The target is bacterial dihydrofolate reductase.

Target sequence: MTVSIIVAVAKNGIIGKENDLPWRLSEDLKHFKRTTLGKPVIMGRKTYESVGKPLPGRRNIVVSRNPSYEVEGCEVAHSIEEAIDWTMDADEVMILGGGRLYSDALPLTDRIYLTQVGAEVEGDTRFPDLDMGEWQEVDRWTHPADEKNDFPCTFLILERK

Starting minibinder: PLFLEYALEADSPEDVLAALIYAFLRFRFADPDEDSPESERRFREIARRAREALAEFERRESQ

Predicted structure:
Amino acid sequence: MTVSIIVAVAKNGIIGKENDLPWRLSEDLKHFKRTTLGKPVIMGRKTYESVGKPLPGRRNIVVSRNPSYEVEGCEVAHSIEEAIDWTMDADEVMILGGGRLYSDALPLTDRIYLTQVGAEVEGDTRFPDLDMGEWQEVDRWTHPADEKNDFPCTFLILERK
Amino acid sequence: PLFLEYALEADSPEDVLAALIYAFLRFRFADPDEDSPESERRFREIARRAREALAEFERRESQ
């Protein structure tokens, strides 16, 4: 089974910007939808609760370190290790984030679907630094800025060596 | 505004939830499980915007 992260980062490694949605990237949204469809998805509590409904057509696992946290209609794990263990019968499991979930999952991750957004944004939330001695780029493609994409994007697939 | 724009790009009603989750993931959070009052206030404001976009999308679908 492949454990995968999907994430978008700015040029300077920032994964989020305080108080605002930093960009409109229709092509990255399409990439997110296509890549996660039909696969188990693992997300943090706040990510799930932002919409309050499970993603259809896929197994939804919510991670919370609060042992009393439960939500109707979802499987709730209390660690990323537990969530991954529940999906061992799948070919690939997708870690959506956010924040700390990326850091907790990275040591267990085999593949990263990494979108590099061609913008620099101010922020203090970073995707963990990757040791490029451990990761091999196995695919790369680009999409230019246009009316639905505020910035150009480079899409990378990285696999652990 | 951007939540609704992403919701309206959905190819189907089933994809709207994916679009809103995607949009939410692009906001900054220090820790998804952090309980600080400031983090919780930010989360609630962002989540309110996402849920308003979902409600508006559903309203347009019903005409």
């Amino acid at each position: 089974m492949t454990v995968s992260i999907i994430v978008a980062v700015a040029k300077n490694g920032i994964i989020g910007k305080e108080n605002d949605l930093p960009w409109r990237l229709s092509e990255d949204l399409k990439h997110f939808k296509r890549t996660t469809l039909g696969k188990p998805v693992i997300m943090g509590r706040k990510t799930y609760e932002s919409v309050g409904k499970p993603l259809p057509g896929r197994r939804n696992i919510v991670v919370s370190r609060n042992p009393s946290y439960e939500v109707e209609g979802c499987e709730v794990a209390h660690s990323i290790e537990e969530a991954i263990d529940w999906t061992m019968d799948a070919d690939e499991v997708m870690i959506l984030g956010g924040g700390r979930l990326y850091s907790d999952a990275l040591p267990l991750t085999d593949r990263i679907y990494l979108t590099q957004v061609g913008a620099e944004v101010e922020g203090d939330t970073r995707f963990p630094d990757l040791d490029m001695g451990e990761w091999q780029e196995v695919d790369r493609w680009t999409h230019p800025a246009d009316e639905k994409n505020d910035f150009p994007c480079t899409f990378l697939i990285l696999e652990r060596k | 505004p951007l939540f609704l724009e992403y919701a309206l790009e959905a190819d189907s009603p089933e994809d709207v939830l994916a679009a809103l989750i995607y949009a939410f993931l692009r906001f900054r959070f220090a820790d998804p499980d952090e309980d600080s009052p400031e983090s919780e206030r930010r989360f609630r404001e962002i989540a309110r915007r996402a849920r308003e976009a979902l409600a508006e999308f559903e309203r347009r679908e019903s005409q």

Every structure and binding verdict here comes from computational prediction, and none has been measured.

Should L2D, F27L, R28E and E40I go into the binder's affinity maturation? No; together they are predicted to undermine binding severely. D2 replaces a leucine resting on target R24, and E28 reverses a charge that paired with target E18 and D124. Positions 27 and 40 only grazed the target. The variant cannot be placed reliably, so the cause stays uncertain, and the starting sequence remains the working design.

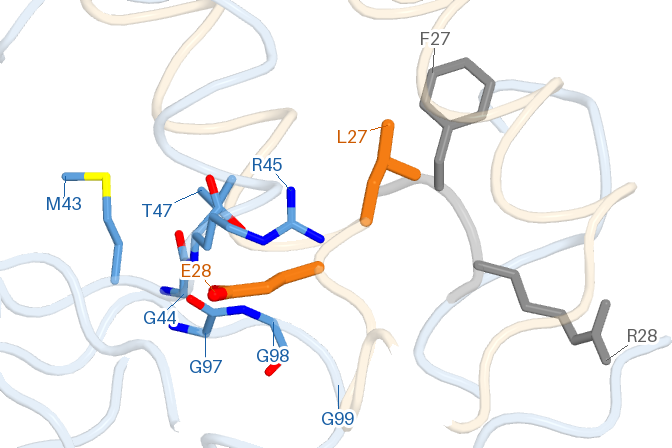
R28E and F27L laid onto the earlier pose (old side chains gray, new ones orange), with target R45, T47 and G98 in blue. Each close-up shows one of several predicted models, with close polar atoms joined by dashes; the discussion ignores those that don't recur across predictions.

Are Y6R, R28K and L54G likely to harm binding? Yes, and the predicted harm is large. The binder gives up a tyrosine that hydrogen-bonded to the backbone of target W23 and L25, and a leucine lying against target K53. Position 28 keeps its charge, while glycine may weaken the third helix. No dependable complex emerges to separate these effects.

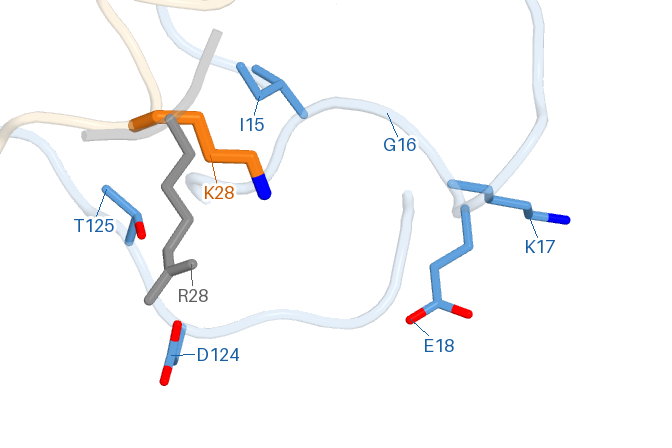
R28K beside target K17, E18 and D124.

Would the variant with F27L, F29Q, A30G and P32E be a stronger or a weaker candidate? Stronger, the prediction says. These positions, late in the second helix, previously made little contact. Now Q29 hydrogen-bonds to target Y102 and the backbone of A8 and I15, while E32 bonds to the backbone of target K46 and T47, where amide groups plausibly welcome a carboxylate. L27 settles against target D20 and L21, and G30 makes only glancing contact. The credit cannot be divided, and all four enter the working design.

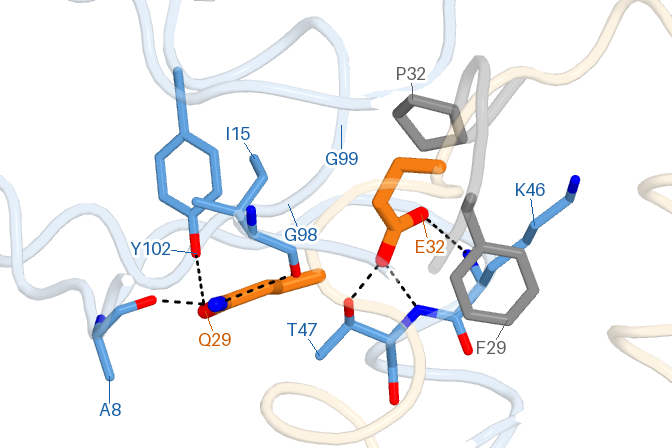
P32E and F29Q among target A8, I15, K46, T47 and Y102.

With Y22V, D31E and R49K, is binding tightened or loosened? Loosened, as modelled, so the step is discarded. V22 still touches target L29 and F32, but it lacks the hydroxyl that bonded to target D28, and binder L25 slips off F32. K49 loses the arginine's salt bridge to target D20, and E31 finds no lasting partner. Shrinking the tyrosine may leave this pocket underfilled.

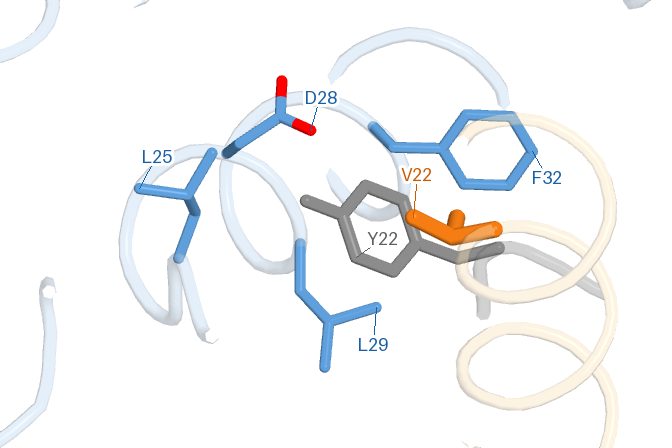
Y22V with target D28, L29 and F32.

True or false: with Y22W, Q29V and F43K, the binder no longer binds as well as the working design. True, by a wide predicted margin, and no reliable pose is found. Tryptophan may be too bulky beside target D28 and F32, valine cannot reproduce the glutamine's side-chain hydrogen bonds, and lysine puts a positive charge where a ring lay against target K46.

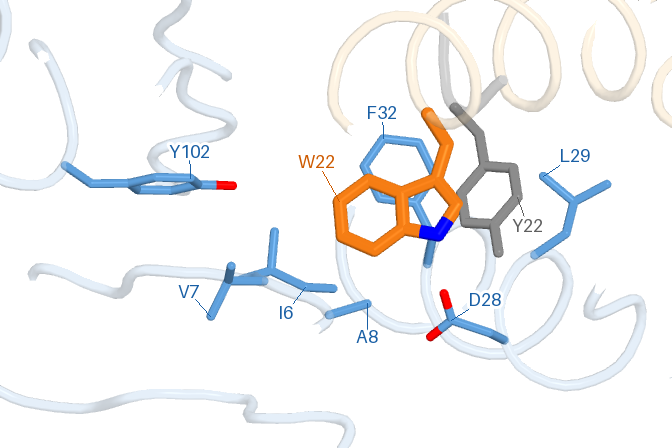
Y22W near target A8, D28 and F32.

Should L17I, L25P and F43L be carried forward? No; computed binding falls sharply. I17 keeps its contact with target K53, and L43 keeps the phenylalanine's partners. Binder L25, however, was nestled among target F32, T47, L96 and G97, and proline holds none of them. Since proline also disrupts helical hydrogen bonding, it is the likeliest culprit.

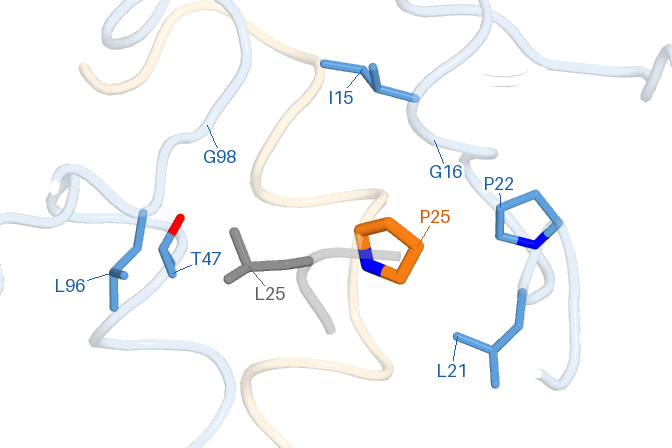
L25P with target T47, L96 and G98.

Are A19R, L20Y, L27Y and R51K likely to be harmful? Yes, binding is expected to suffer badly, and the variant has no trustworthy placement. Three small or medium side chains on the second helix become large ones, at sites facing target L29, V51 and L21, so crowding is a reasonable guess. K51 also replaces an arginine bonded to the backbone of target E49.

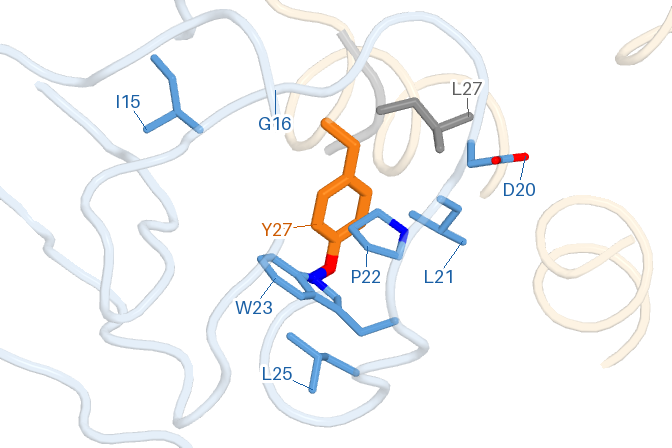
L27Y beside target D20, L21 and P22.

Would L27D, A47V and E58L make a stronger or a weaker candidate? Far weaker, by prediction. D27 brings an acid to the site beside target D20, L58 cannot keep the salt bridge to target K53, and V47 adds a branched side chain where alanine met target S50. Without a credible pose, repulsion and crowding remain conjecture.

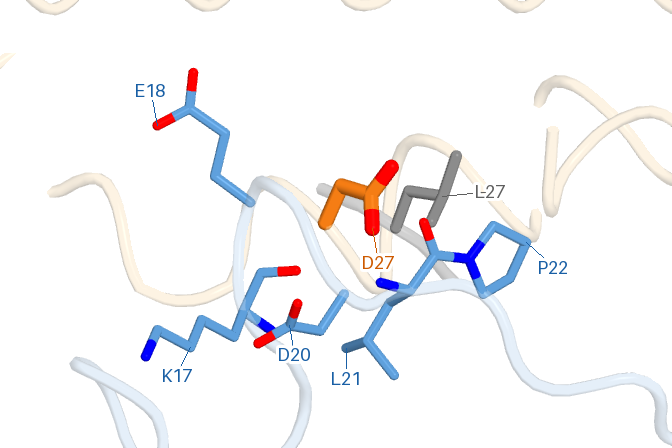
L27D near target E18, D20 and L21.

With L25K, L27E, D31E and R51K, does binding tighten or loosen? It is predicted to loosen, despite new hydrogen bonds. K25 bonds to target Y102 and the backbone of L96, E31 makes a backbone bond to target K46, and K51 preserves the bond to target E49. But E27 sits close to the like charge of target D20. That repulsion, and the cost of burying a lysine, may outweigh the gains.

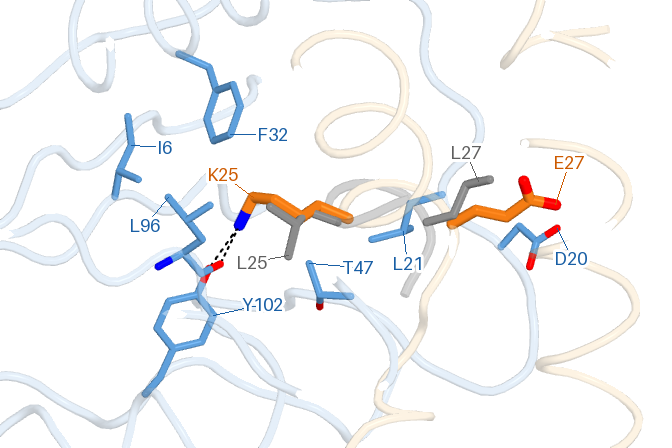
L25K and L27E with target D20, F32, L96 and Y102.

True or false: with L27R, E40D and R51N, the binder no longer matches the working design. True; predicted binding is much poorer. Yet R27 forms a salt bridge with target D20, the acid at 40 switches from target R45 to K46, and N51 bonds to the backbone of target S50 instead of E49. Binder I21 also shifts off target T47 and V51. These contacts do not readily explain so large a loss.

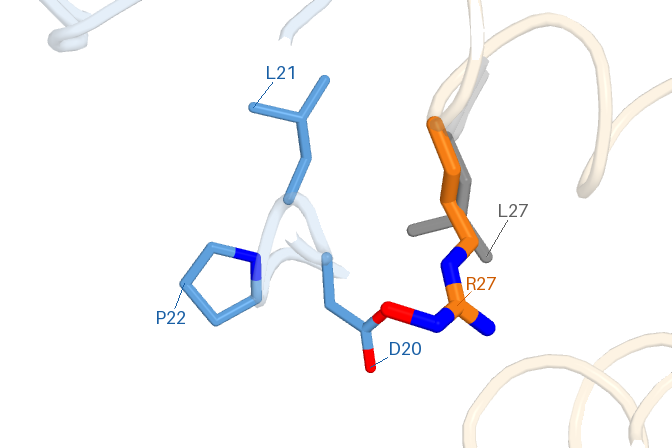
L27R with target D20, L21 and P22.

Do I21M, R26I, R28S and F43Y belong in the working design? No; they are computed to weaken binding. I26 leans on target P22 and W23 but forfeits the salt bridge to target D28. M21 trades target V51 for M43 and L55, Y43 loses target E49 and S50, and position 28 had little contact left to lose. The new nonpolar contacts apparently fail to repay what is lost.

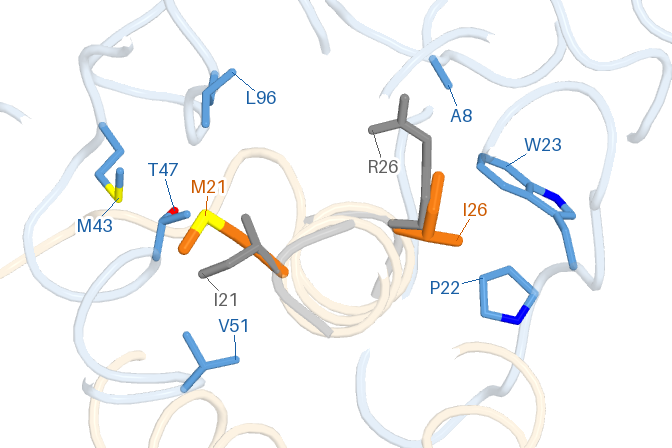
I21M and R26I among target P22, W23, M43 and T47.

Are A18V, A47S and R49D likely to hurt binding? No, they are predicted to help, and all three are kept. V18 reaches target F32 as well as K33, and S47 adds hydrogen bonds to the backbone of target E49 and S50. D49 abandons the salt bridge to target D20, while binder D15 gains one with target K33. Modest enlargements of the two alanines may improve the fit, though neither is tested alone.

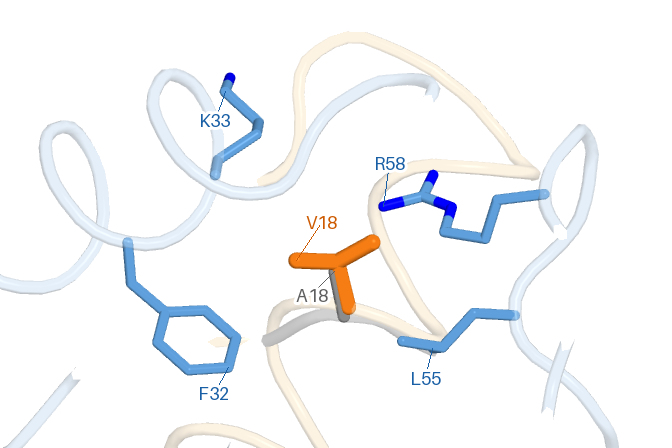
A18V beside target F32, K33 and L55.

Would L2M, L25E, E34V and R51H give a stronger or a weaker candidate? Much weaker, according to the prediction. E25 hydrogen-bonds to target T47 and G98 but leaves F32 and L96, again suggesting that this site suits a nonpolar residue better than a charged one. V34 loses a backbone bond to target K46. M2 moves from target P22 to L21, and H51 bonds to target V51 instead of E49.

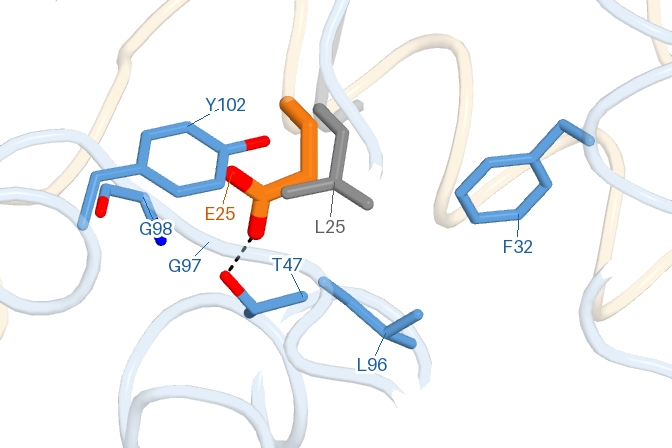
L25E among target F32, T47, L96 and G98.

With Y6R, L17A, R26E and E32K, is the hold on the target tightened or loosened? Greatly loosened, as computed. E26 faces target D28 with a like charge where there was a salt bridge, and K32 loses the glutamate's hydrogen bonds to target R45, K46 and T47. A17 largely lets go of target K53 and P56, and R6 loses target L25 and L29. Both charge reversals are plausible causes.

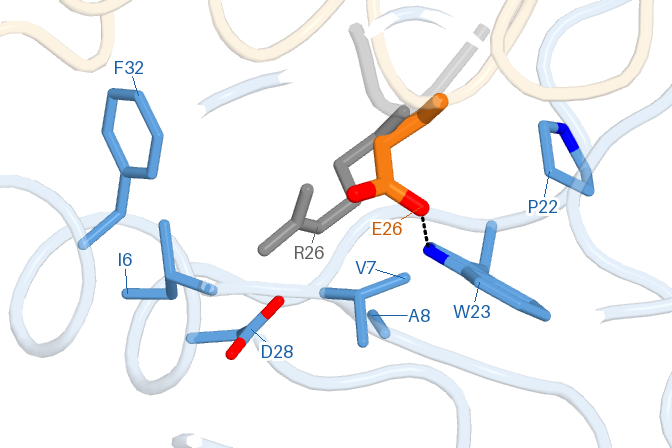
R26E with target A8, W23 and D28.

True or false: with L2I, P13L, R28M and E61M, the binder no longer binds as well as the working design. False; it is predicted to bind better, and it becomes the working design. I2 touches target R24 in addition to P22, but the other three residues have no persistent contact, and binder Y6 loses its bonds to the target backbone. The contacts leave this gain largely unexplained.

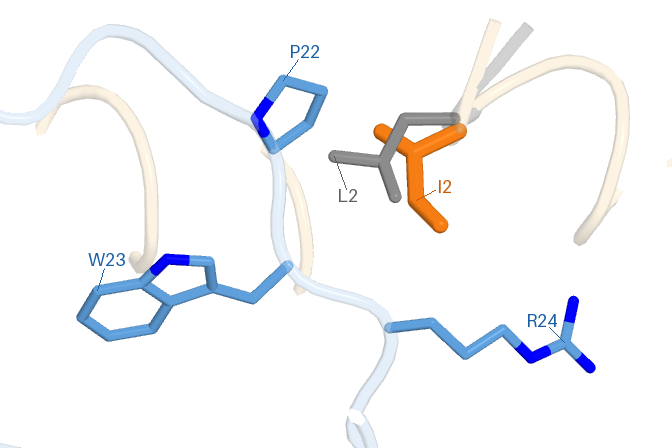
L2I beside target P22, W23 and R24.

Should I21V, F24L, Q29L and E32W be adopted? No; they are expected to damage binding heavily. L29 and W32 lose the hydrogen bonds that tied these positions to target A8, Y102 and the stretch from R45 to T47. L24 retains only target S50, and V21 exchanges target T47 and V51 for L55. Hydrophobic bulk seems a poor replacement for well-placed polar groups.

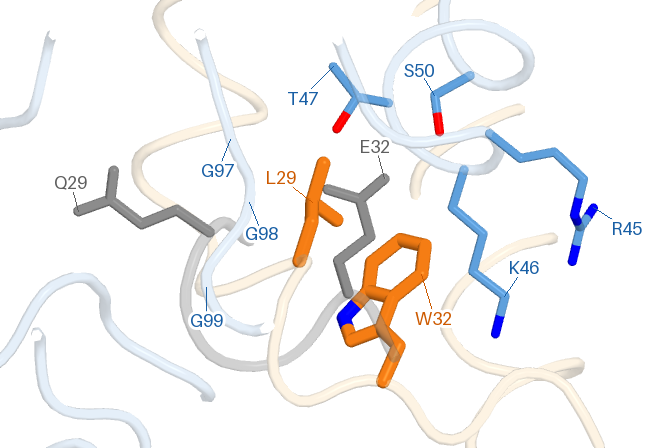
E32W and Q29L with target R45, K46, T47 and G99.

Are E9D, F24Y and R42V likely to be harmful? No, they are predicted to be about neutral, and the working design stands. D9 keeps the salt bridge to target R24, Y24 covers target K46, T47 and S50 as phenylalanine did, and V42 meets target E18. Binder E32 shifts some contacts toward target G99 and R100. Preserving the acid and the ring probably explains the tolerance.

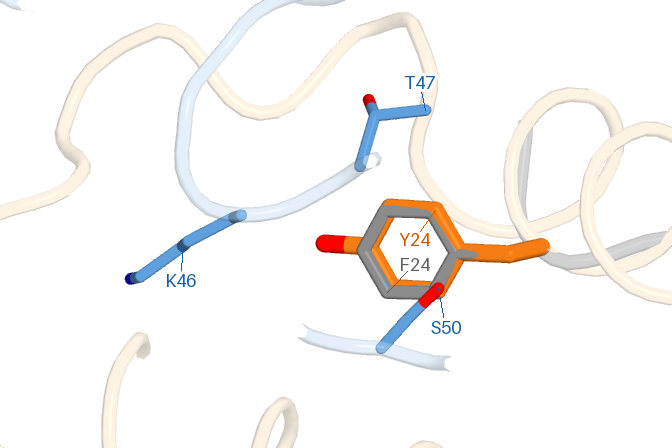
F24Y against target K46, T47 and S50.

Would the variant with E5Q, R26Y and R42E be stronger or weaker? Weaker in predicted binding, so it is set aside. Q5 still touches target R24, and Y26 lies against target A8, W23 and L25, but the salt bridges to target R24 and D28 are gone. E42 has no stable partner. Packing seemingly cannot replace those charge pairs.

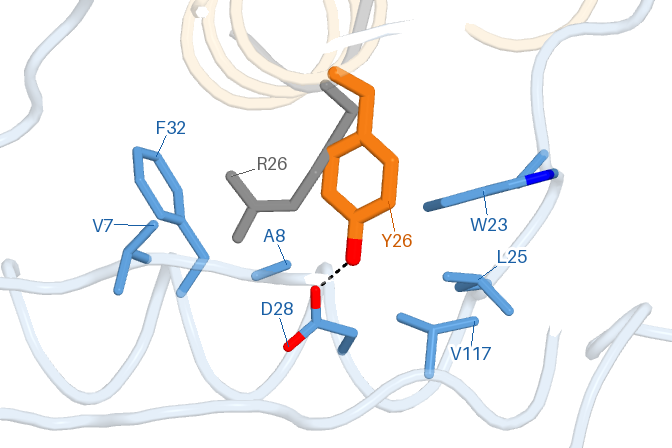
R26Y among target A8, W23, L25 and D28.

With E9G, V18L and D33Y, is binding tightened or loosened? Loosened, the prediction suggests. G9 drops the salt bridge to target R24, L18 loses target F32 despite being larger, and Y33 rests on target R100 without the aspartate's bond to its backbone. Binder D15 also parts from target K33. Any of these losses could contribute.

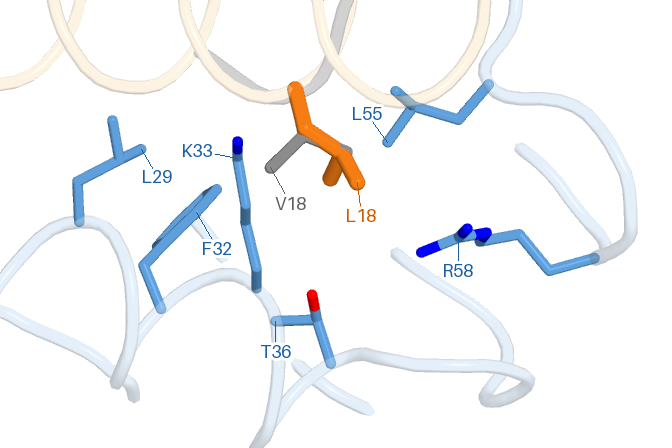
V18L with target F32, K33 and L55.

The best design overall therefore carries F27L, F29Q, A30G and P32E, then A18V, A47S and R49D, then L2I, P13L, R28M and E61M. It is predicted to bind far better than the start, with a confidently modelled interface.

Final sequence: PIFLEYALEADSLEDVLVALIYAFLRLMQGDEDEDSPESERRFREISRDAREALAEFERRMSQ

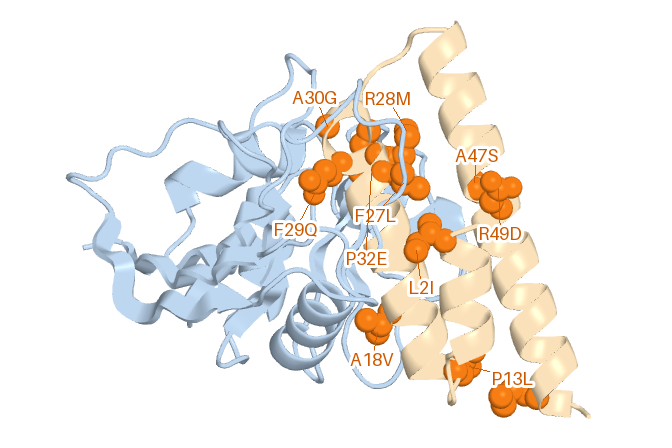
The final complex, with the target pale blue, the binder pale orange and side chains that differ from the start as orange spheres.

The predictions favor a binder whose second helix carries most of the interface. Its nonpolar face uses V18, I21 and L25 against target F32, T47, V51 and L96, with phenylalanine or tyrosine at 24. Y22 and R26 supply a hydroxyl and a positive charge for target D28. At the helix's end, the amide of Q29 meets target A8 and Y102, and the acid of E32 meets the target backbone from R45 to T47. On the flanks, the favored design has acids at 5 and 9 for target R24, and F43, S47 and R51 along target E49 and S50.

The predictions disfavor variants with proline or a charge at 25, a charge or tyrosine in place of L27, hydrophobic residues at 29 and 32, lysine at 32, or replacements for Y22 and R26. Because the substitutions came in groups, each of these preferences is an inference.